Side-chain changes in a minibinder against profilin

The target is profilin.

Target sequence: MSWQTYVDTNLVGTGNVSKAAIIATGNGALWAKSGDFNLSEEEAGNIAKNISNPSSFQAAGAKVEKEKYIFLRAKEDDGPVVYMKKGESGMCIVKCTQCILVGLYNPPIQPGNCNNVVEKLGEYLRNSGY

Starting binder sequence: DSEDEVVERYARSPEWRELARATQRGEATAEEFRRLRREARMSGVMALIVLLRLRPRVAREDAAQ

Folding the sequences together gives this model.
Amino acid sequence: MSWQTYVDTNLVGTGNVSKAAIIATGNGALWAKSGDFNLSEEEAGNIAKNISNPSSFQAAGAKVEKEKYIFLRAKEDDGPVVYMKKGESGMCIVKCTQCILVGLYNPPIQPGNCNNVVEKLGEYLRNSGY
Amino acid sequence: DSEDEVVERYARSPEWRELARATQRGEATAEEFRRLRREARMSGVMALIVLLRLRPRVAREDAAQ
């Protein structure tokens, strides 16, 4: 299965994720992104650098599409998972073994529905060695 | 249980099974997934679960033929 199919079908295609990307652990190299997701190399690199220490997002937040998202919380046990928000919009970041999933939501998508989709795919990919 | 019941409900659906095959081949299937999800009135996370659970089952069945 291609990484683009994971993004377009399994994330965005659920109707619960507005934009998505899959990036490499470590350096944030892009594996795939939804077509209109303006995630820069710098933004992806900063996510990849900081995800293994989620408290780093607490102080500085994260920028995606040049917009600052504020840290909400993290699940340290799951690999980790980080939840962030920008007003009524937000994102879920899930670290797997070789890759990181980034899913954005905007109204009317409920945050929990986006989070559940990104986390479920992350669990699947982690169990598959990625 | 709820996930298991939903998966079994769609396990024999020709459309869901072909969607699982297409995702395994890396084909562009997002529009078909959205259509099937809407018709089934499934939440997005439940539809993802069905698809991810069905892929390996269909692959095993096809390989056994």

Every structure and binding effect described here is predicted by computer rather than measured.

1. The starting binder is the first template, and this candidate changes its Leu48 to Met. Leu48, in helix 4, rests against the target's Asn10, Val117 and Lys120. Does the variant retain, exceed, or fall short of the template's binding? Prediction: It falls short. No reliable bound structure emerges. Methionine is also hydrophobic, but its longer, more flexible chain probably fills this space less snugly.

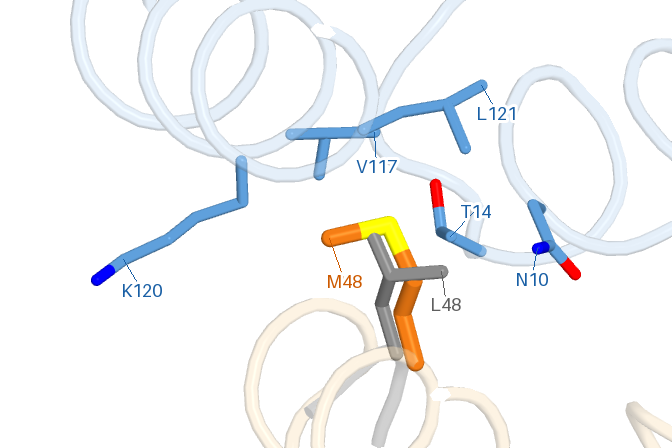
Binder Leu48 to Met, with the old side chain in gray, the new one in orange, and target residues including Asn10, Val117 and Lys120 in blue. Each close-up shows one of several predicted models, with close polar atoms joined by dashes; the text counts only contacts that most of the models share.

2. Binder Phe33, in helix 3, lies against the target's Thr9, Gly13 and Thr14. What does Phe33 to Tyr do to the strength of the complex? Prediction: It weakens it. The binder's placement becomes uncertain. The site may suit a plain aromatic ring, with little room for an added hydroxyl.

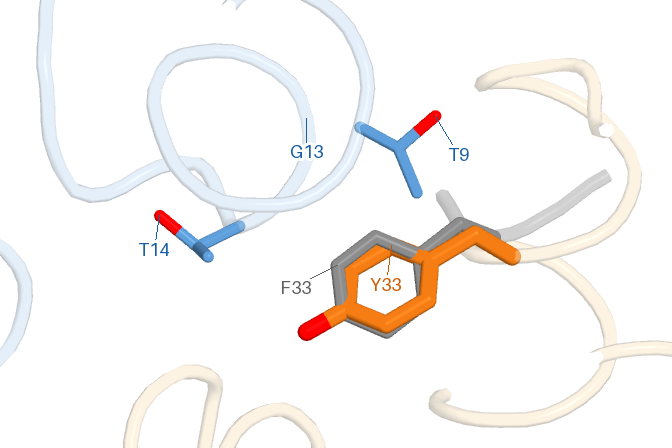
Binder Phe33 to Tyr, near target Thr9, Gly13 and Thr14.

3. Binder Arg37, in helix 3, hydrogen-bonds to the backbone of target Gly13 and Thr14 and leans on Thr14. In what direction, if any, would Arg37 to Gln move binding? Prediction: It stays about where it is. Glutamine keeps the bond to Thr14 but gives up the other contacts, and binder Leu48 loses touch with target Lys120. A neutral hydrogen-bond donor seems sufficient here. The template keeps arginine.

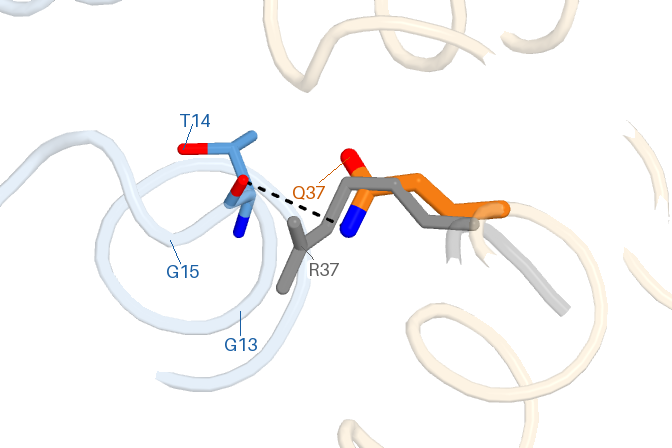
Binder Arg37 to Gln, near target Gly13, Thr14 and Gly15.

4. This candidate changes binder Phe33 to Ser, replacing the ring that covers target Thr9, Gly13 and Thr14. Up, down, or flat: how is binding affected? Prediction: Down, by a large margin. The complex cannot be modelled with confidence. Glycine leaves the target's backbone exposed for a flat ring to lie on, and serine is probably too small and polar to cover it.

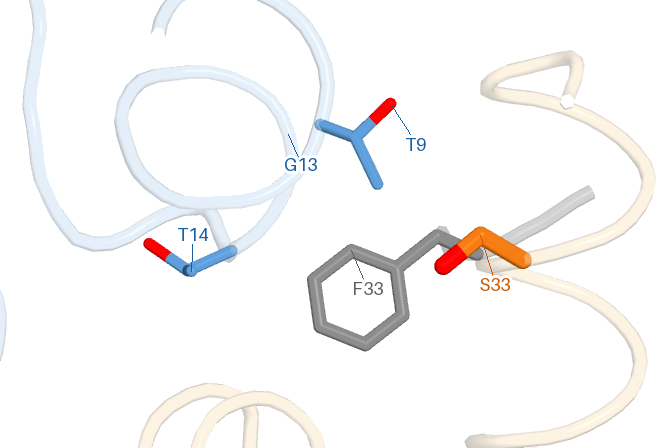
Binder Phe33 to Ser, beside target Thr9, Gly13 and Thr14.

5. Binder Gly44, in helix 4, only grazes the target's Thr14, Asn16 and Val117. Does the Gly44 to Ile variant retain, exceed, or fall short of the template's binding? Prediction: It roughly retains it. Isoleucine settles against target Thr14 and Asn16, and binder Arg34 gains a hydrogen bond to the target's Gly13 backbone. However, binder Phe33 loses target Gly13, and binder Arg37 loses both its bond and its packing with target Thr14. Gains and losses appear to cancel, and glycine stays.

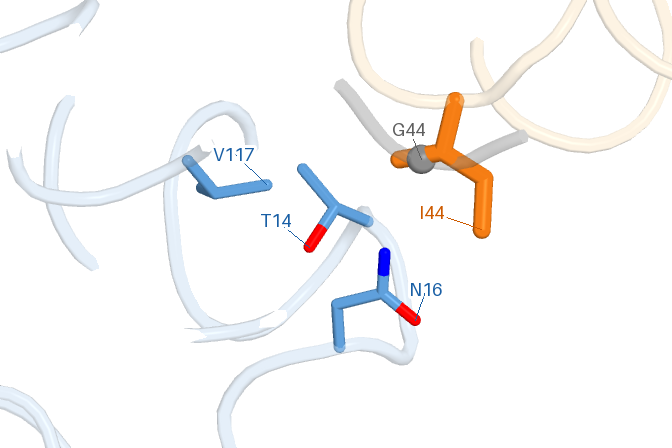
Binder Gly44 to Ile, near target Thr14, Asn16 and Val117.

6. Binder Leu52, in helix 4, sits against the ring of target Tyr124. What does Leu52 to Ile do to the strength of the complex? Prediction: It weakens it. No dependable binding arrangement is found. Isoleucine matches leucine in size but branches closer to the backbone, which may spoil the fit against the ring.

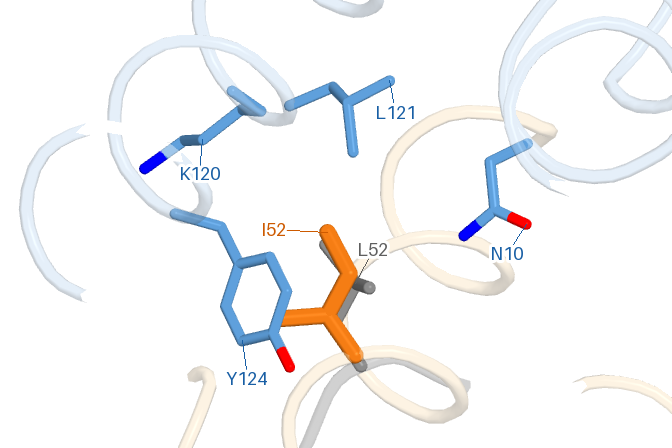
Binder Leu52 to Ile, near target Asn10, Lys120, Leu121 and Tyr124.

7. The binder's Leu52 contacts target Tyr124. In what direction, if any, would Leu52 to Tyr move binding? Prediction: Sharply downward. The binder has no well-defined position on the target. Aromatic rings can stack, but a tyrosine here is probably too bulky for the space that leucine occupies.

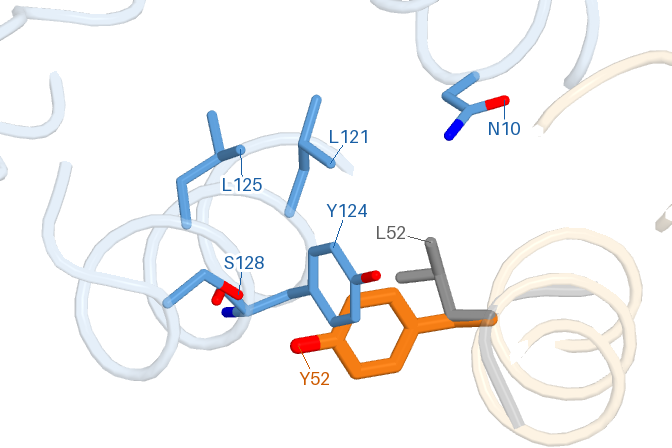
Binder Leu52 to Tyr, overlaid on the template's pose near target Leu121, Tyr124 and Leu125.

8. This candidate changes binder Leu48 to Glu, at the contact with target Asn10, Val117 and Lys120. Up, down, or flat: how is binding affected? Prediction: Far down. No trustworthy complex results. Although glutamate could in principle pair with the lysine, burying a charge beside the valine likely costs more than such pairing would return.

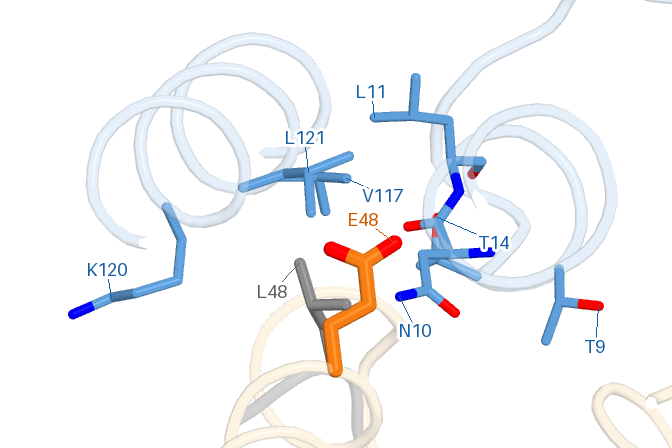
Binder Leu48 to Glu, overlaid on the template's pose near target Asn10, Val117 and Lys120.

9. Binder Val45, in helix 4, touches the target's Asn116 and Val117. Does the Val45 to Pro variant retain, exceed, or fall short of the template's binding? Prediction: It falls short. How the chains meet is left unresolved. Proline lacks a backbone NH and folds its side chain into a ring, so it may distort the helix or reach the target less well.

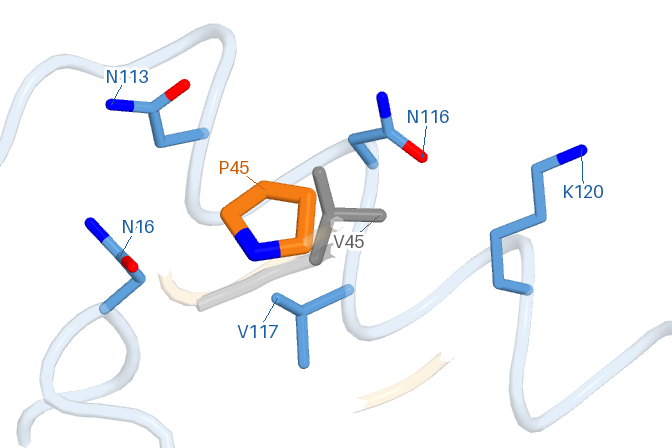
Binder Val45 to Pro, near target Asn116, Val117 and Lys120.

10. This candidate changes binder Leu52 to Ala, at the contact with target Tyr124. What does that do to the strength of the complex? Prediction: It weakens it greatly. The bound arrangement is again uncertain. A methyl group probably cannot reach the ring. Taken with the isoleucine and tyrosine results, this suggests that both size and shape matter here.

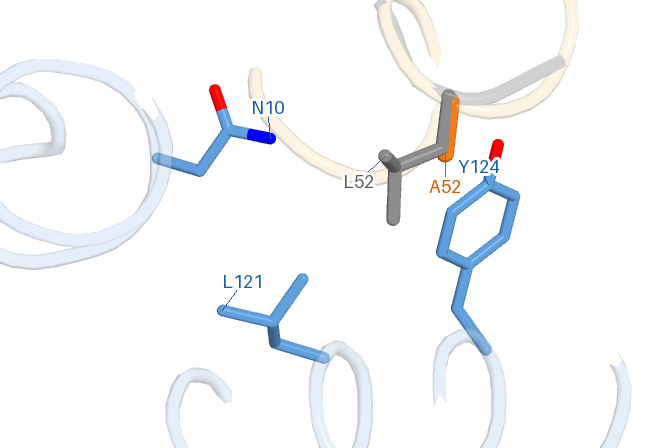
Binder Leu52 to Ala, overlaid on the template's pose near target Asn10, Leu121 and Tyr124.

11. Binder Leu48 nestles among target Asn10, Val117 and Lys120. In what direction, if any, would Leu48 to Ile move binding? Prediction: Steeply downward. No convincing placement appears. Since size and hydrophobicity are preserved, the site seems to depend on where leucine branches.

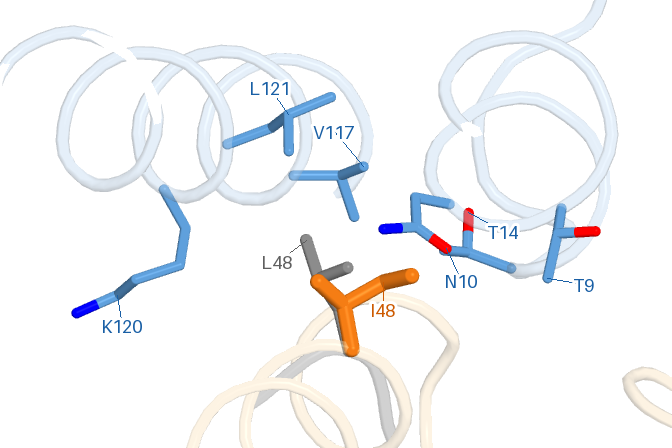
Binder Leu48 to Ile, overlaid on the template's pose near target Asn10, Val117 and Lys120.

12. This candidate changes binder Val45 to Ile, at the contact with target Asn116 and Val117. Up, down, or flat: how is binding affected? Prediction: Up, by a large margin. Isoleucine keeps both contacts and also reaches target Lys120, while the backbone of binder Glu27 gains a hydrogen bond to target Thr5. The extra carbon likely fills spare room along the lysine's nonpolar stem while preserving valine's branching. This candidate becomes the template.

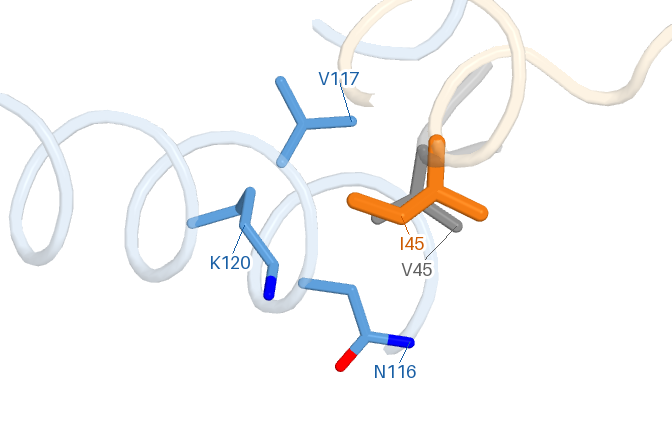
Binder Val45 to Ile, near target Asn116, Val117 and Lys120.

13. In the template carrying Ile45, binder Thr23 in helix 2 lies against target Met1 and Thr5. Does the Thr23 to Tyr variant retain, exceed, or fall short of the template's binding? Prediction: It falls far short. The binder cannot be placed reliably. A large ring may crowd the start of the target chain, where threonine fits.

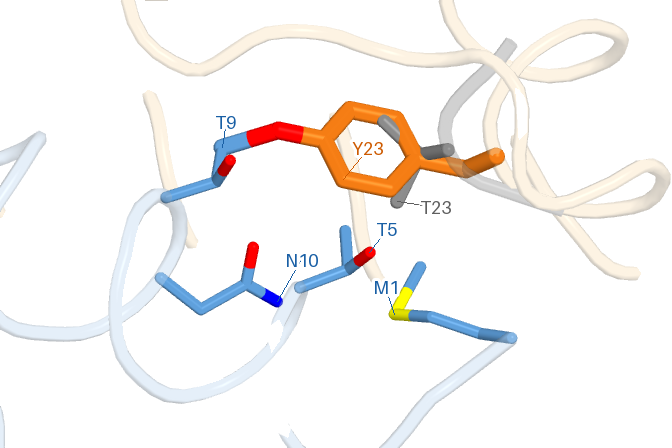
Binder Thr23 to Tyr, near target Met1, Thr5, Thr9 and Asn10.

14. This candidate changes binder Leu48 to Asn, at the contact with target Asn10, Val117 and Lys120. What does that do to the strength of the complex? Prediction: It weakens it greatly. Asparagine hydrogen-bonds to target Asn10 and touches Asn10 and Thr14, but leaves Val117 and Lys120. Elsewhere, binder Glu3 gains a salt bridge with target Lys120, and binder Ile45 and Leu52 reach target Asn113 and Leu121, respectively. Binder Gln24 and Ala30 lose their backbone hydrogen bonds to target Met1 and Thr9, and binder Arg34 leaves target Gly13. The new contacts apparently cannot replace leucine's close nonpolar fit.

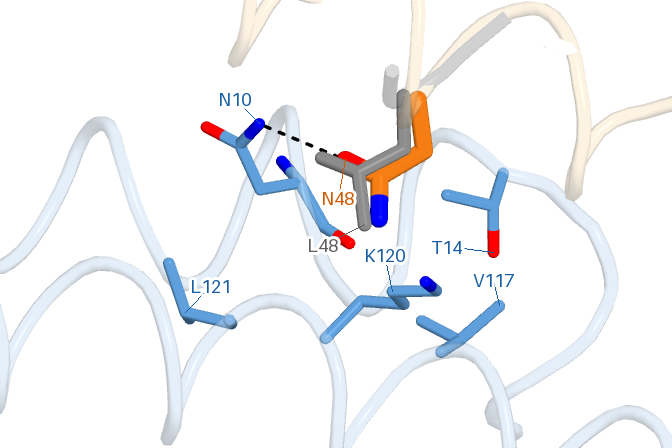
Binder Leu48 to Asn, near target Asn10, Thr14, Val117 and Lys120.

15. Binder Gln24, in helix 2, shares a backbone-to-backbone hydrogen bond with target Met1. In what direction, if any, would Gln24 to Arg move binding? Prediction: Upward. The same backbone bond remains and the side chain adds no contact with the target, so the contacts do not explain the gain. This candidate becomes the template.

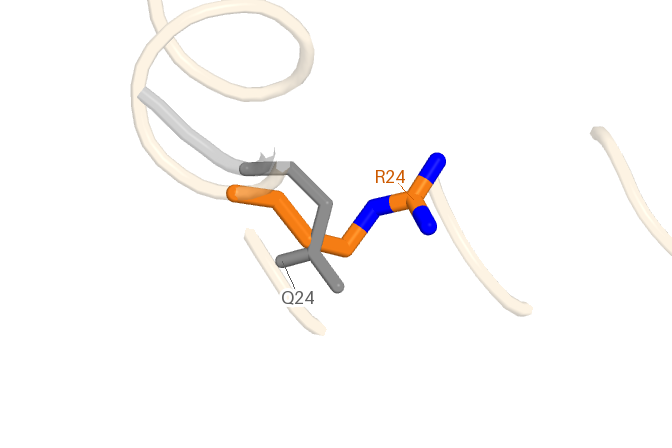
Binder Gln24 to Arg, with no target residue close enough to be drawn.

16. In the template carrying Arg24 and Ile45, binder Thr23 only brushes target Thr5, Thr9 and Asn10. Up, down, or flat: how does Thr23 to Tyr affect binding here? Prediction: Far down. Once more, no credible complex is obtained. Even a lightly touching residue may have little room to grow, and crowding would account for both tyrosine results.

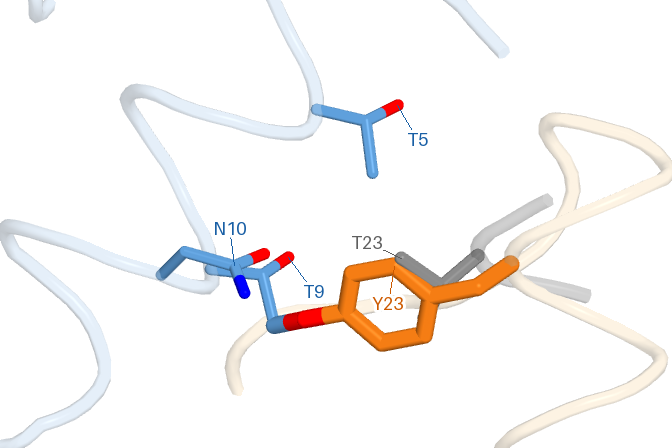
Binder Thr23 to Tyr, near target Thr5, Thr9 and Asn10.

The best design overall carries Val45 to Ile and Gln24 to Arg. It is predicted to bind far better than the starting binder, with a confidently modelled interface.

Final binder sequence: DSEDEVVERYARSPEWRELARATRRGEATAEEFRRLRREARMSGIMALIVLLRLRPRVAREDAAQ

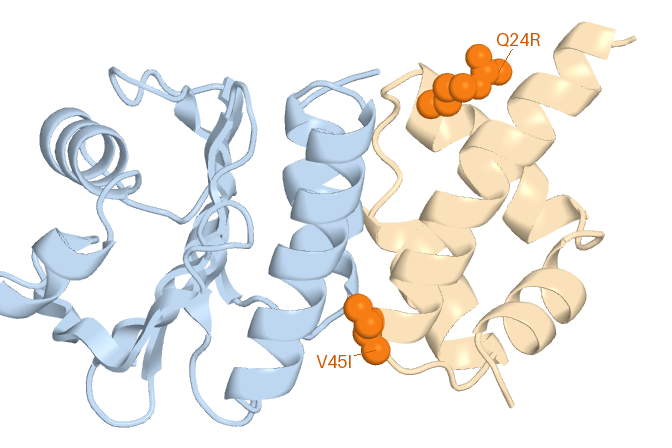
The final complex, with the target in pale blue, the binder in pale orange, and the side chains that differ from the start as orange spheres.

Against this face of profilin, the predictions favor precisely shaped hydrophobic side chains on the binder's helix 4: isoleucine at 45 against target Asn116, Val117 and Lys120, leucine at 48 against target Asn10, Val117 and Lys120, and leucine at 52 against target Tyr124. On helix 3 they favor phenylalanine at 33, over target Thr9, Gly13 and Thr14. Binder position 37 accepts arginine or glutamine as a donor to the target's backbone, and position 44 accepts glycine or isoleucine. Arginine is preferred to glutamine at 24, for reasons that remain unclear. Backbone hydrogen bonds from binder residues 24, 26, 27 and 30 to target Met1, Thr5 and Thr9 also support the modelled interface.

The predictions argue against tyrosine at binder position 23, tyrosine or serine at 33, proline at 45, and polar or charged side chains at 48. Every replacement tried for Leu48 or Leu52 lowers predicted binding, even one as similar as isoleucine.